# Fitting a minibinder to the antitoxin YwqK

The binding site on YwqK, an antitoxin from Bacillales, poses a problem of mixed chemistry. Aromatic rings lie among acidic and basic side chains, and glycine-containing loops offer bare backbone. A partner has to cover the oily surfaces while satisfying the polar groups it buries alongside them.

The target sequence, which may be one domain of the protein: MLGSNYQKSILTIDEVFLTGIEFTDDVCFSGESGQEVYDKPIEEGGKPITGLVYERYRNGNLAYYSYYKNGIAEGDYVNFFENGKVESFREMCRGVLFGQSLSWFDNGILKSMASYKYGFKIIYREWNIGGELVNEMLEPNDFEKSMIEKYDKWNMQTEN

The starting design, a 64-residue minibinder: MKFGRKERESYVQITVKHILENGMNDEEVEEFLGEVAFDMARQGFDREEIELVAELVLEGLAAS

This is the structural model for those sequences.
């Protein structure tokens, strides 16, 4: 049942504070793509972070947390509304969307549900605030299909 | 995504630097910004964030 199991995966604020690195003055986005997280600027001897990184709103509530492996998003990426409710949950692999992606309205009602592979959308559903389905994609378009097939073949060659 | 300001700023800085280092003309810049937008979409940036980065890059180029 998509969406219902995400709650067991989402960390509490106390869990995030216990294990995470807060994005502060020294922590930065850097690297070749500008999206790799370092513990300080590379020119100052900074190294890519492996672990949980987070930021807070001015009111102290979590704004997001994200898992990184060697500075690249790997694992759950969770955004929150300022009121503390979950805004989105995304699974990341090697810096792109891979797996489940969910979003909610700020009152907790499900807004969208998607599955991704290599950053390309496989299935997508969207509901309005009244719970009515307003947008749907049941399979990738031709471009997305070709890209997914390309990356699947590349991974098979690399693994074999 | 509300936390993406620092990510957007990093994207803008790196993109402007790359364009200037390679001496790109207007057509090359437009094509490159399309590639950046494609990469950002794969990472989960929404359309508004992607458009803002493109605007900030063009502003950064005009100021340099």
């Amino acid at each position: 049942m998509l969406g219902s199991n995400y709650q067991k995966s989402i960390l509490t604020i106390d869990e995030v504070f216990l294990t995470g690195i807060e994005f502060t003055d020294d922590v930065c986005f850097s690297g070749e793509s500008g999206q790799e997280v370092y513990d300080k600027p590379i020119e100052e001897g900074g190294k890519p972070i492996t672990g949980l990184v987070y930021e807070r709103y001015r009111n102290g509530n979590l704004a997001y947390y994200s898992y990184y492996k060697n500075g690249i998003a790997e694992g759950d990426y969770v955004n929150f509304f300022e009121n503390g409710k979950v805004e989105s949950f995304r699974e990341m692999c090697r810096g792109v969307l891979f797996g489940q992606s969910l979003s909610w309205f700020d009152n907790g009602i499900l807004k969208s549900m998607a599955s991704y592979k290599y950053g390309f959308k496989i299935i997508y559903r969207e509901w309005n605030i009244g719970g009515e389905l307003v947008n749907e994609m049941l399979e990738p378009n031709d471009f997305e299909k070709s890209m997914i097939e390309k990356y699947d073949k590349w991974n098979m060659q690399t693994e074999n | 995504m509300k936390f993406g300001r620092k990510e957007r700023e990093s994207y803008v800085q790196i993109t402007v630097k790359h364009i200037l280092e390679n001496g790109m003309n207007d057509e090359e810049v437009e094509e490159f910004l399309g590639e950046v937008a494609f990469d950002m979409a794969r990472q989960g940036f929404d359309r508004e964030e992607i458009e803002l980065v493109a605007e900030l890059v063009l502003e950064g180029l005009a100021a340099s």

Every structure and effect described here comes from computational prediction, with no measurement of binding behind it. The binder meets the target through its N-terminal loop, its first two helices and the loop after them. Each design is made from the best design so far and compared with it.

## R to M at position 42

In the binder's second helix, R42 lies against the target's V96, G119 and F120. Its side chain hydrogen-bonds to the backbone of target Y118, and its backbone pairs with that of target L97. Swapping it for methionine gives a large predicted loss, with no reliable placement of the binder. Methionine is long and flexible but lacks arginine's charged, hydrogen-bonding tip, which suggests that oily contact alone is insufficient here.

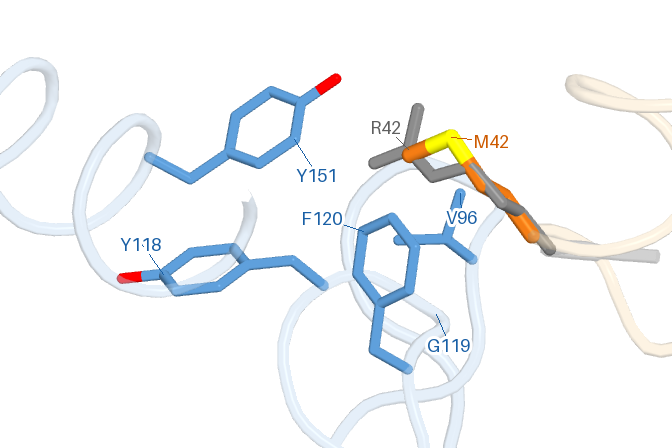
R to M at position 42 near target V96, Y118 and F120, with the old side chain gray, the new one orange and target residues blue. The close-ups each come from a single predicted structure, whose polar contacts are dashed; the text goes by what most predictions agree on, which may be fewer bonds.

## K to L at position 6, Y to V at 11, A to W at 41 and R to K at 42

In the first helix, K6 forms a salt bridge with target E55 and touches target F23 and F29, while Y11 rests on target Q35. In the second, A41 grazes target L97 and R42 holds the Y118 backbone. With leucine, valine, tryptophan and lysine in their respective places, the design ranks far worse and has no dependable binding mode. The lost salt bridge, the added bulk or lysine's smaller hydrogen-bonding group could each contribute, but the four swaps cannot be separated.

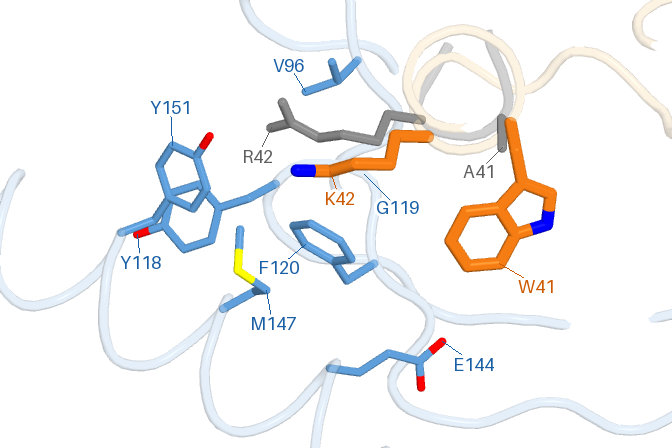
R to K at position 42 and A to W at 41, laid onto the earlier pose near target V96, Y118, F120 and M147.

## Q to D at position 43

The binder's Q43, in the second helix, brushes the target's Q35, R90, M92, G95, V96 and L97. Aspartate here is predicted to destabilize the complex severely, and its docking is uncertain. A short, charged side chain may be costly to shield from water beside these mostly uncharged neighbors. Aspartate also tends to weaken helices.

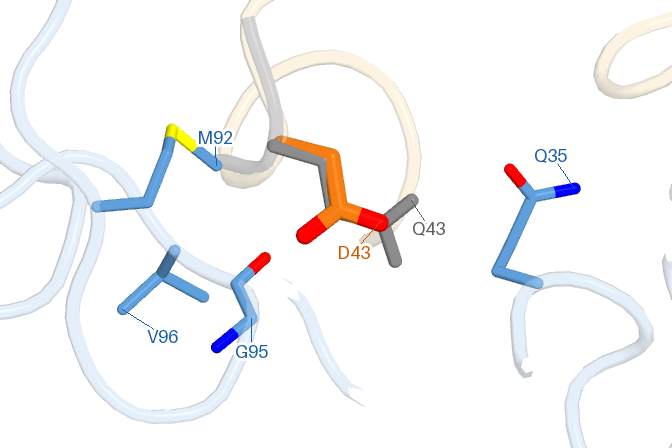
Q to D at position 43, laid onto the earlier pose near target Q35, M92, G95 and V96.

## R to G at position 42

Glycine removes the whole side chain with which binder R42 reaches target V96, Y118 and F120. Predicted affinity decreases sharply, and no trustworthy arrangement emerges. Glycine could still pair its backbone with target L97, so the loss probably reflects the missing side chain, perhaps compounded by a looser helix.

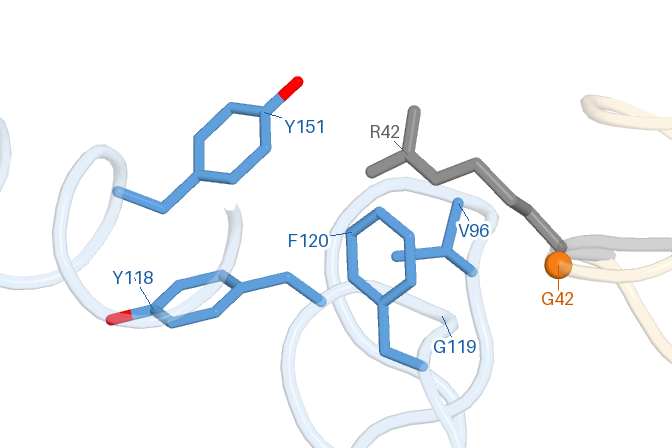
R to G at position 42 near target V96, Y118, G119 and F120.

## M to E at position 1 and F to Y at 3

In the binder's N-terminal loop, M1 lightly touches target N79 and R90, and F3 sits against target Y64, Y77 and N79. Changing them to glutamate and tyrosine brings a large predicted loss and leaves the binder's position unresolved. Both swaps add polar groups that may lack partners on this aromatic surface, though neither is tested alone.

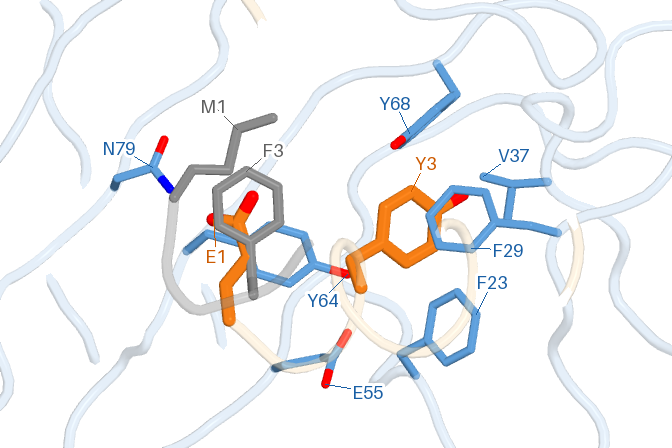
F to Y at position 3 and M to E at 1, laid onto the earlier pose near target F23, E55, Y64 and N79.

## F to H at position 3 and Q to T at 43

Histidine replaces the binder ring that meets target Y64, Y77 and N79, and threonine replaces the glutamine that skims target M92 and V96. The design ranks about the same, and the starting design stays in place.

H3 keeps only the Y77 contact, but the backbone of binder K2 gains hydrogen bonds to target N79 and R90, which may compensate. T43 keeps most of glutamine's light contacts. Its tolerance suggests that aspartate's trouble is charge more than shortness.

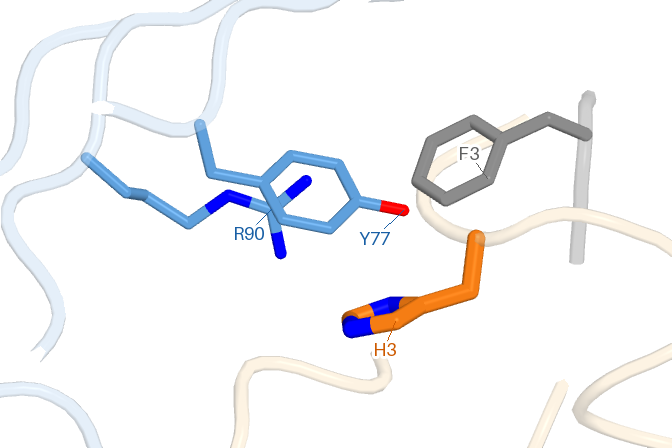
F to H at position 3 near target Y77 and R90, with the old binder laid onto the new pose.

## R to V at position 42

Valine puts a short, branched hydrocarbon where binder R42 spans target V96 and F120 and bonds to the Y118 backbone. The design ranks far worse, without a credible docked structure. Like methionine and glycine, valine cannot supply that side-chain hydrogen bond, a plausible shared cause.

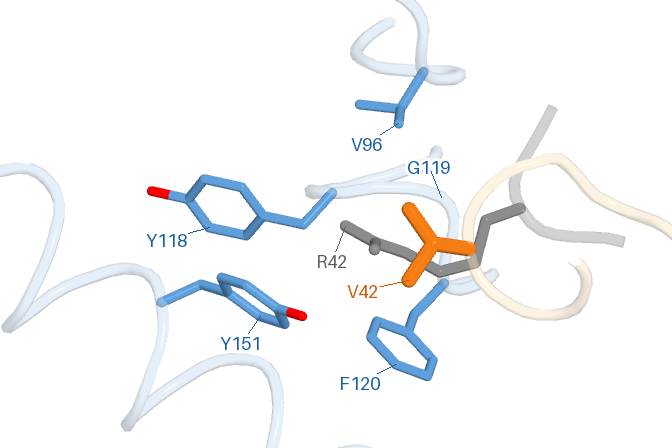
R to V at position 42 near target V96, Y118, F120 and Y151.

## K to I at position 2 and R to L at 42

The binder's K2 leans on target Y57, and R42 sits against target V96, G119 and F120. Isoleucine and leucine make both positions hydrophobic. Predicted affinity decreases steeply, and the binder finds no settled position. Losing arginine could account for this, given the single swaps at 42, so little can be concluded about isoleucine.

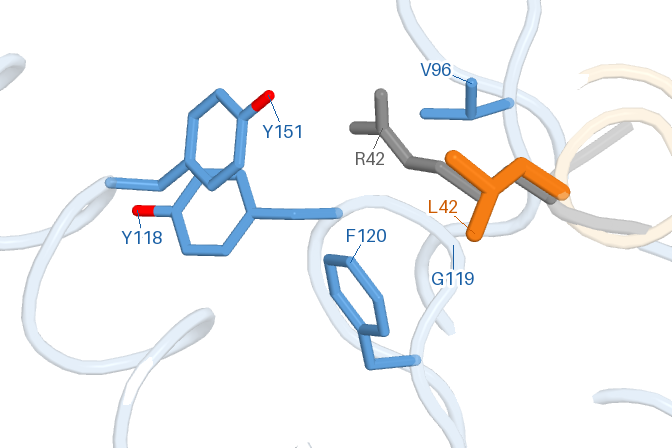
R to L at position 42, laid onto the earlier pose near target V96, Y118 and F120.

## E to D at position 7

In the first helix, binder E7 touches target F29, hydrogen-bonds to target Y77 and uses its backbone to bond to target Q35. Aspartate keeps the charge and is one carbon shorter. The result is a large predicted loss, with the docking left in doubt. A carboxylate held closer to the backbone may be hard to accommodate or may disturb the helix, but there are no new contacts to confirm this.

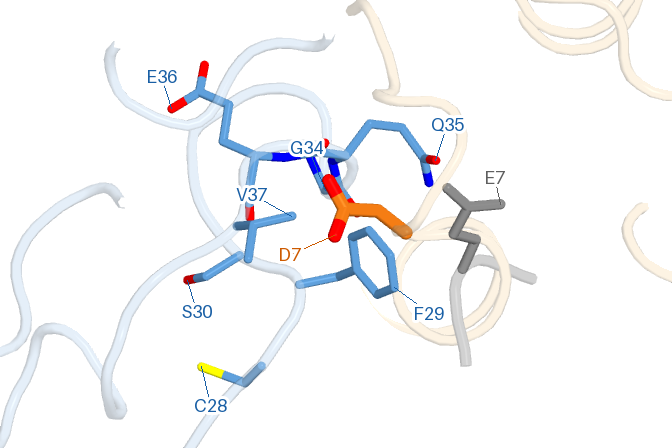
E to D at position 7, laid onto the earlier pose near target F29, G34 and Q35.

## K to S at position 2

Serine shortens the binder's loop residue that rests on target Y57. The prediction is essentially unchanged, and the swap is not kept. S2 only grazes Y57, so lysine's contact there appears to contribute little.

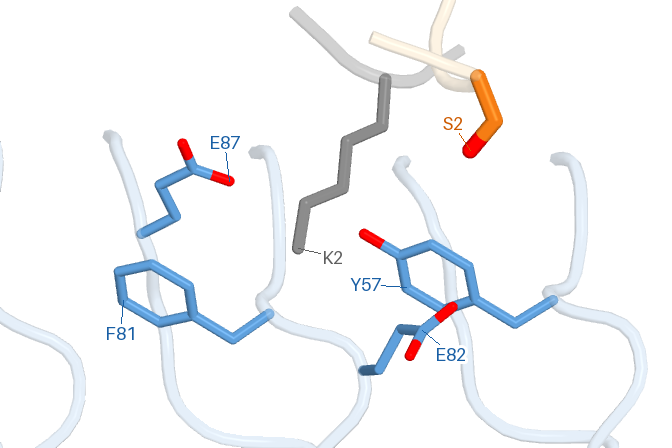
K to S at position 2 near target Y57, F81 and E87.

## T to L at position 15

The binder's T15, in the first helix, has no consistent contact with the target. Replacing it with leucine gives a predicted gain, and this becomes the best design so far.

L15 only brushes target Q35, but the binder shifts. Its M1 now lies on target Y77, and its K2 gains a backbone hydrogen bond to target N79 and a salt bridge with target E87. Meanwhile binder F3 leaves target Y64 and N79, and binder K6 leaves target F29. Leucine favors helices more than threonine does, so the benefit may come indirectly, through how the helix sits.

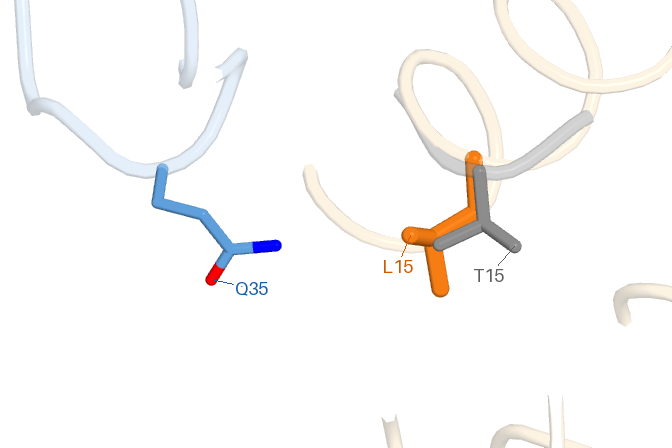
T to L at position 15 near target Q35, with the old binder laid onto the new pose.

## Y to K at position 11 and H to Q at 18

Binder Y11 now contacts target F29 and Q35 and hydrogen-bonds to the latter. H18, two turns along the helix, has no lasting partner. Lysine and glutamine at these positions are predicted to stabilize the complex, and both are carried forward.

K11 keeps the F29 contact, presumably through its hydrocarbon stem, and Q18 adds a hydrogen bond to the backbone of target S33. Flexible side chains with polar tips seem to suit this loop, although the credit cannot be divided.

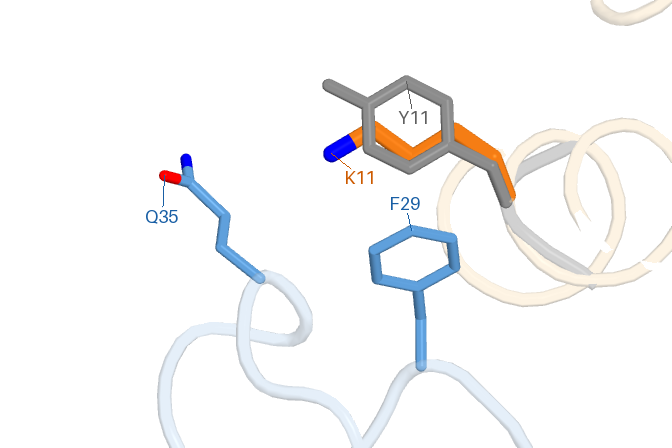
Y to K at position 11 near target F29 and Q35.

## M to H at position 1, F to M at 38, R to A at 42 and G to N at 44

Binder M1 lies on target Y77 and R90, and F38 on target F120 and F143. R42 now also touches and hydrogen-bonds to target Y151, and G44 skims target R90 and L97. With histidine, methionine, alanine and asparagine respectively, the design ranks worse and is set aside.

H1 keeps methionine's contacts and adds a hydrogen bond to target N79, while N44 makes only glancing contacts. M38 loses hold of both rings, and A42 loses all of arginine's hydrogen bonds. These second-helix losses are the likeliest cause. The binder still docks without arginine, perhaps because the earlier swaps support its first helix.

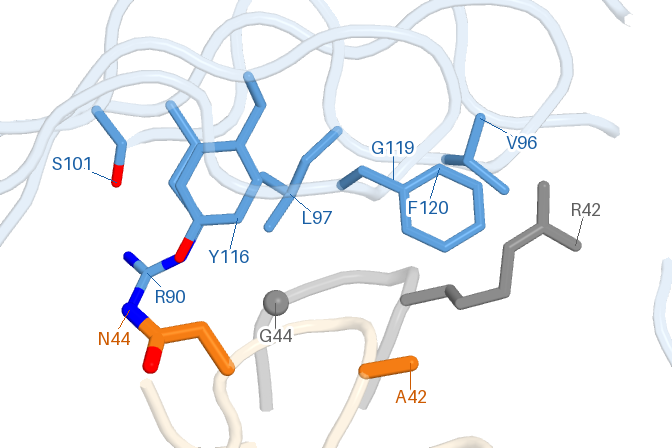
R to A at position 42 and G to N at 44 near target R90, V96, L97 and F120.

## E to A at position 7

In the shifted arrangement, binder E7 touches target F23, F29 and Y64 and hydrogen-bonds to target Y77. Its backbone bonds to target E55, bringing two negative side chains close together. With alanine, predicted affinity increases, and the swap is kept.

A7 retains the F23 contact and the backbone bond to E55. Binder K2 gains a backbone bond to target Y77, while binder I14 leaves target F29. Relief of charge repulsion probably outweighs the lost contacts. Aspartate, tried before the shift, shortens the side chain but retains that charge.

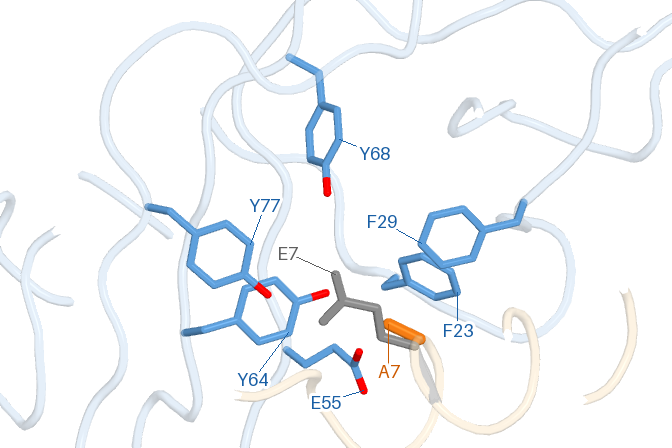
E to A at position 7 near target F23, F29, E55, Y64 and Y77.

## G to A at position 4, A to S at 7, I to A at 14 and E to Q at 28

Binder G4 lightly meets target E55 and Y64, A7 touches target F23 and bonds to E55, and I14 rests on target G34. E28, in the second helix, has no regular target contact. Alanine at 4 and 14, serine at 7 and glutamine at 28 together rank better, and all four are carried forward.

A4 fits against E55 and Y64, and S7 hydrogen-bonds to both while keeping its backbone bond. A14 meets target F29, and Q28 still has no steady partner. Binder K2 gives up its bonds to target Y77, N79 and E87. Small, uncharged residues seem to let the helix nestle around E55, though no single swap is isolated.

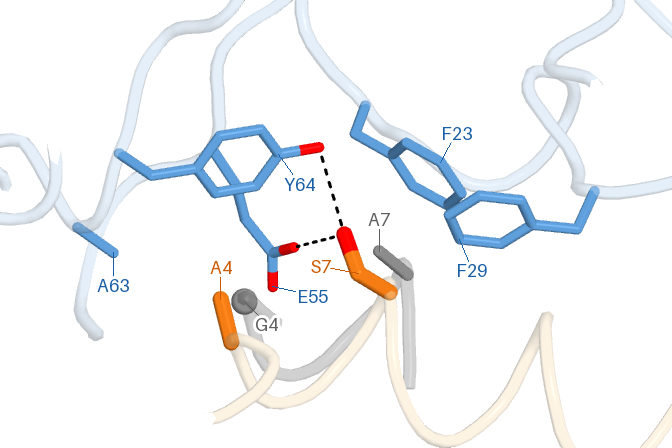
A to S at position 7 and G to A at 4 near target F23, E55 and Y64.

## M to Y at position 1

Tyrosine replaces the binder methionine that lies across target Y77 and R90. The swap is predicted to destabilize the complex and is dropped. Y1 keeps R90 but loses Y77. Binder K6 gains contact with target F23, but S7 loses its hydrogen bond to target Y64. The larger ring may nudge the start of the helix out of place.

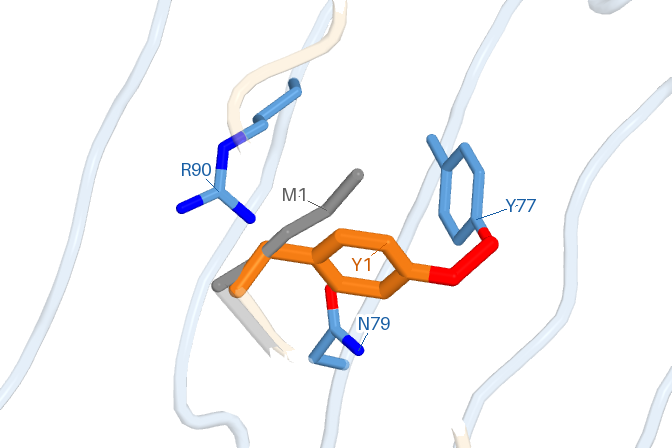
M to Y at position 1 near target Y77, N79 and R90.

## G to F at position 44

Binder G44, in the loop after the second helix, just reaches target R90 and L97. Phenylalanine here causes a large predicted loss and is not kept.

The binder moves, placing F44 against target F29 and Q35. Its N-terminus trades target R90 for M92 and gains backbone bonds to Y77 and N79. Binder F38 loses target F120, and R42 loses target V96. The ring probably cannot fit where glycine sits and displaces the second helix.

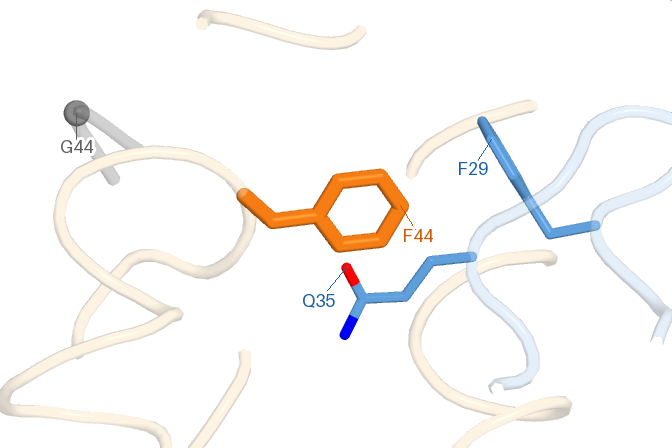
G to F at position 44 near target F29 and Q35, with the old binder laid onto the new pose.

## The resulting design

The best design overall carries A4, S7, K11, A14, L15, Q18 and Q28. It ranks far better than the start, and its interface is predicted with confidence.

Its sequence: MKFARKSRESKVQALVKQILENGMNDEQVEEFLGEVAFDMARQGFDREEIELVAELVLEGLAAS

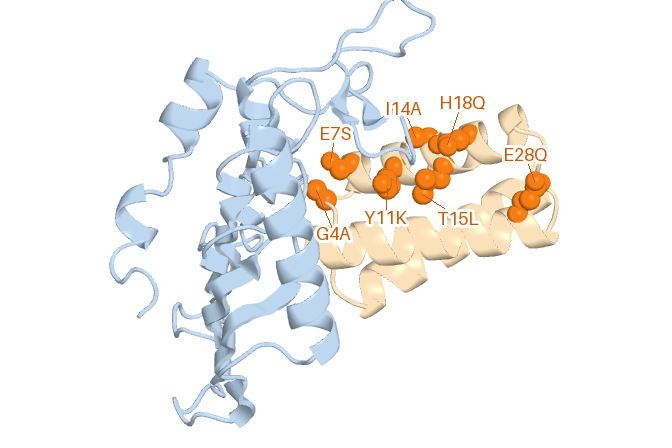
The whole final complex, with the target pale blue, the binder pale orange and side chains that differ from the start as orange spheres.

## What this target wants

The predictions favor arginine at binder position 42, lying across target V96, G119 and F120 and hydrogen-bonding to Y151 and the Y118 backbone. Every design without it ranks worse. Beside it, binder F38 covers target F120 and F143, though its contribution is never isolated.

At the first helix, the predictions favor small, uncharged residues at binder positions 4 and 7, where the backbone of residues 5 to 7 and the S7 hydroxyl converge on target E55. Flexible polar side chains at 11 and 18 bond to the backbone of the target's S33 and G34 loop. Alanine at 14 meets target F29, leucine at 15 meets target S33, and methionine at 1 spans target Y77 and R90.

Binder position 2 appears to tolerate a smaller residue, and 43 a neutral polar one. The predictions argue against an acid at 7, aspartate at 43, tyrosine at 1 and a bulky ring at 44.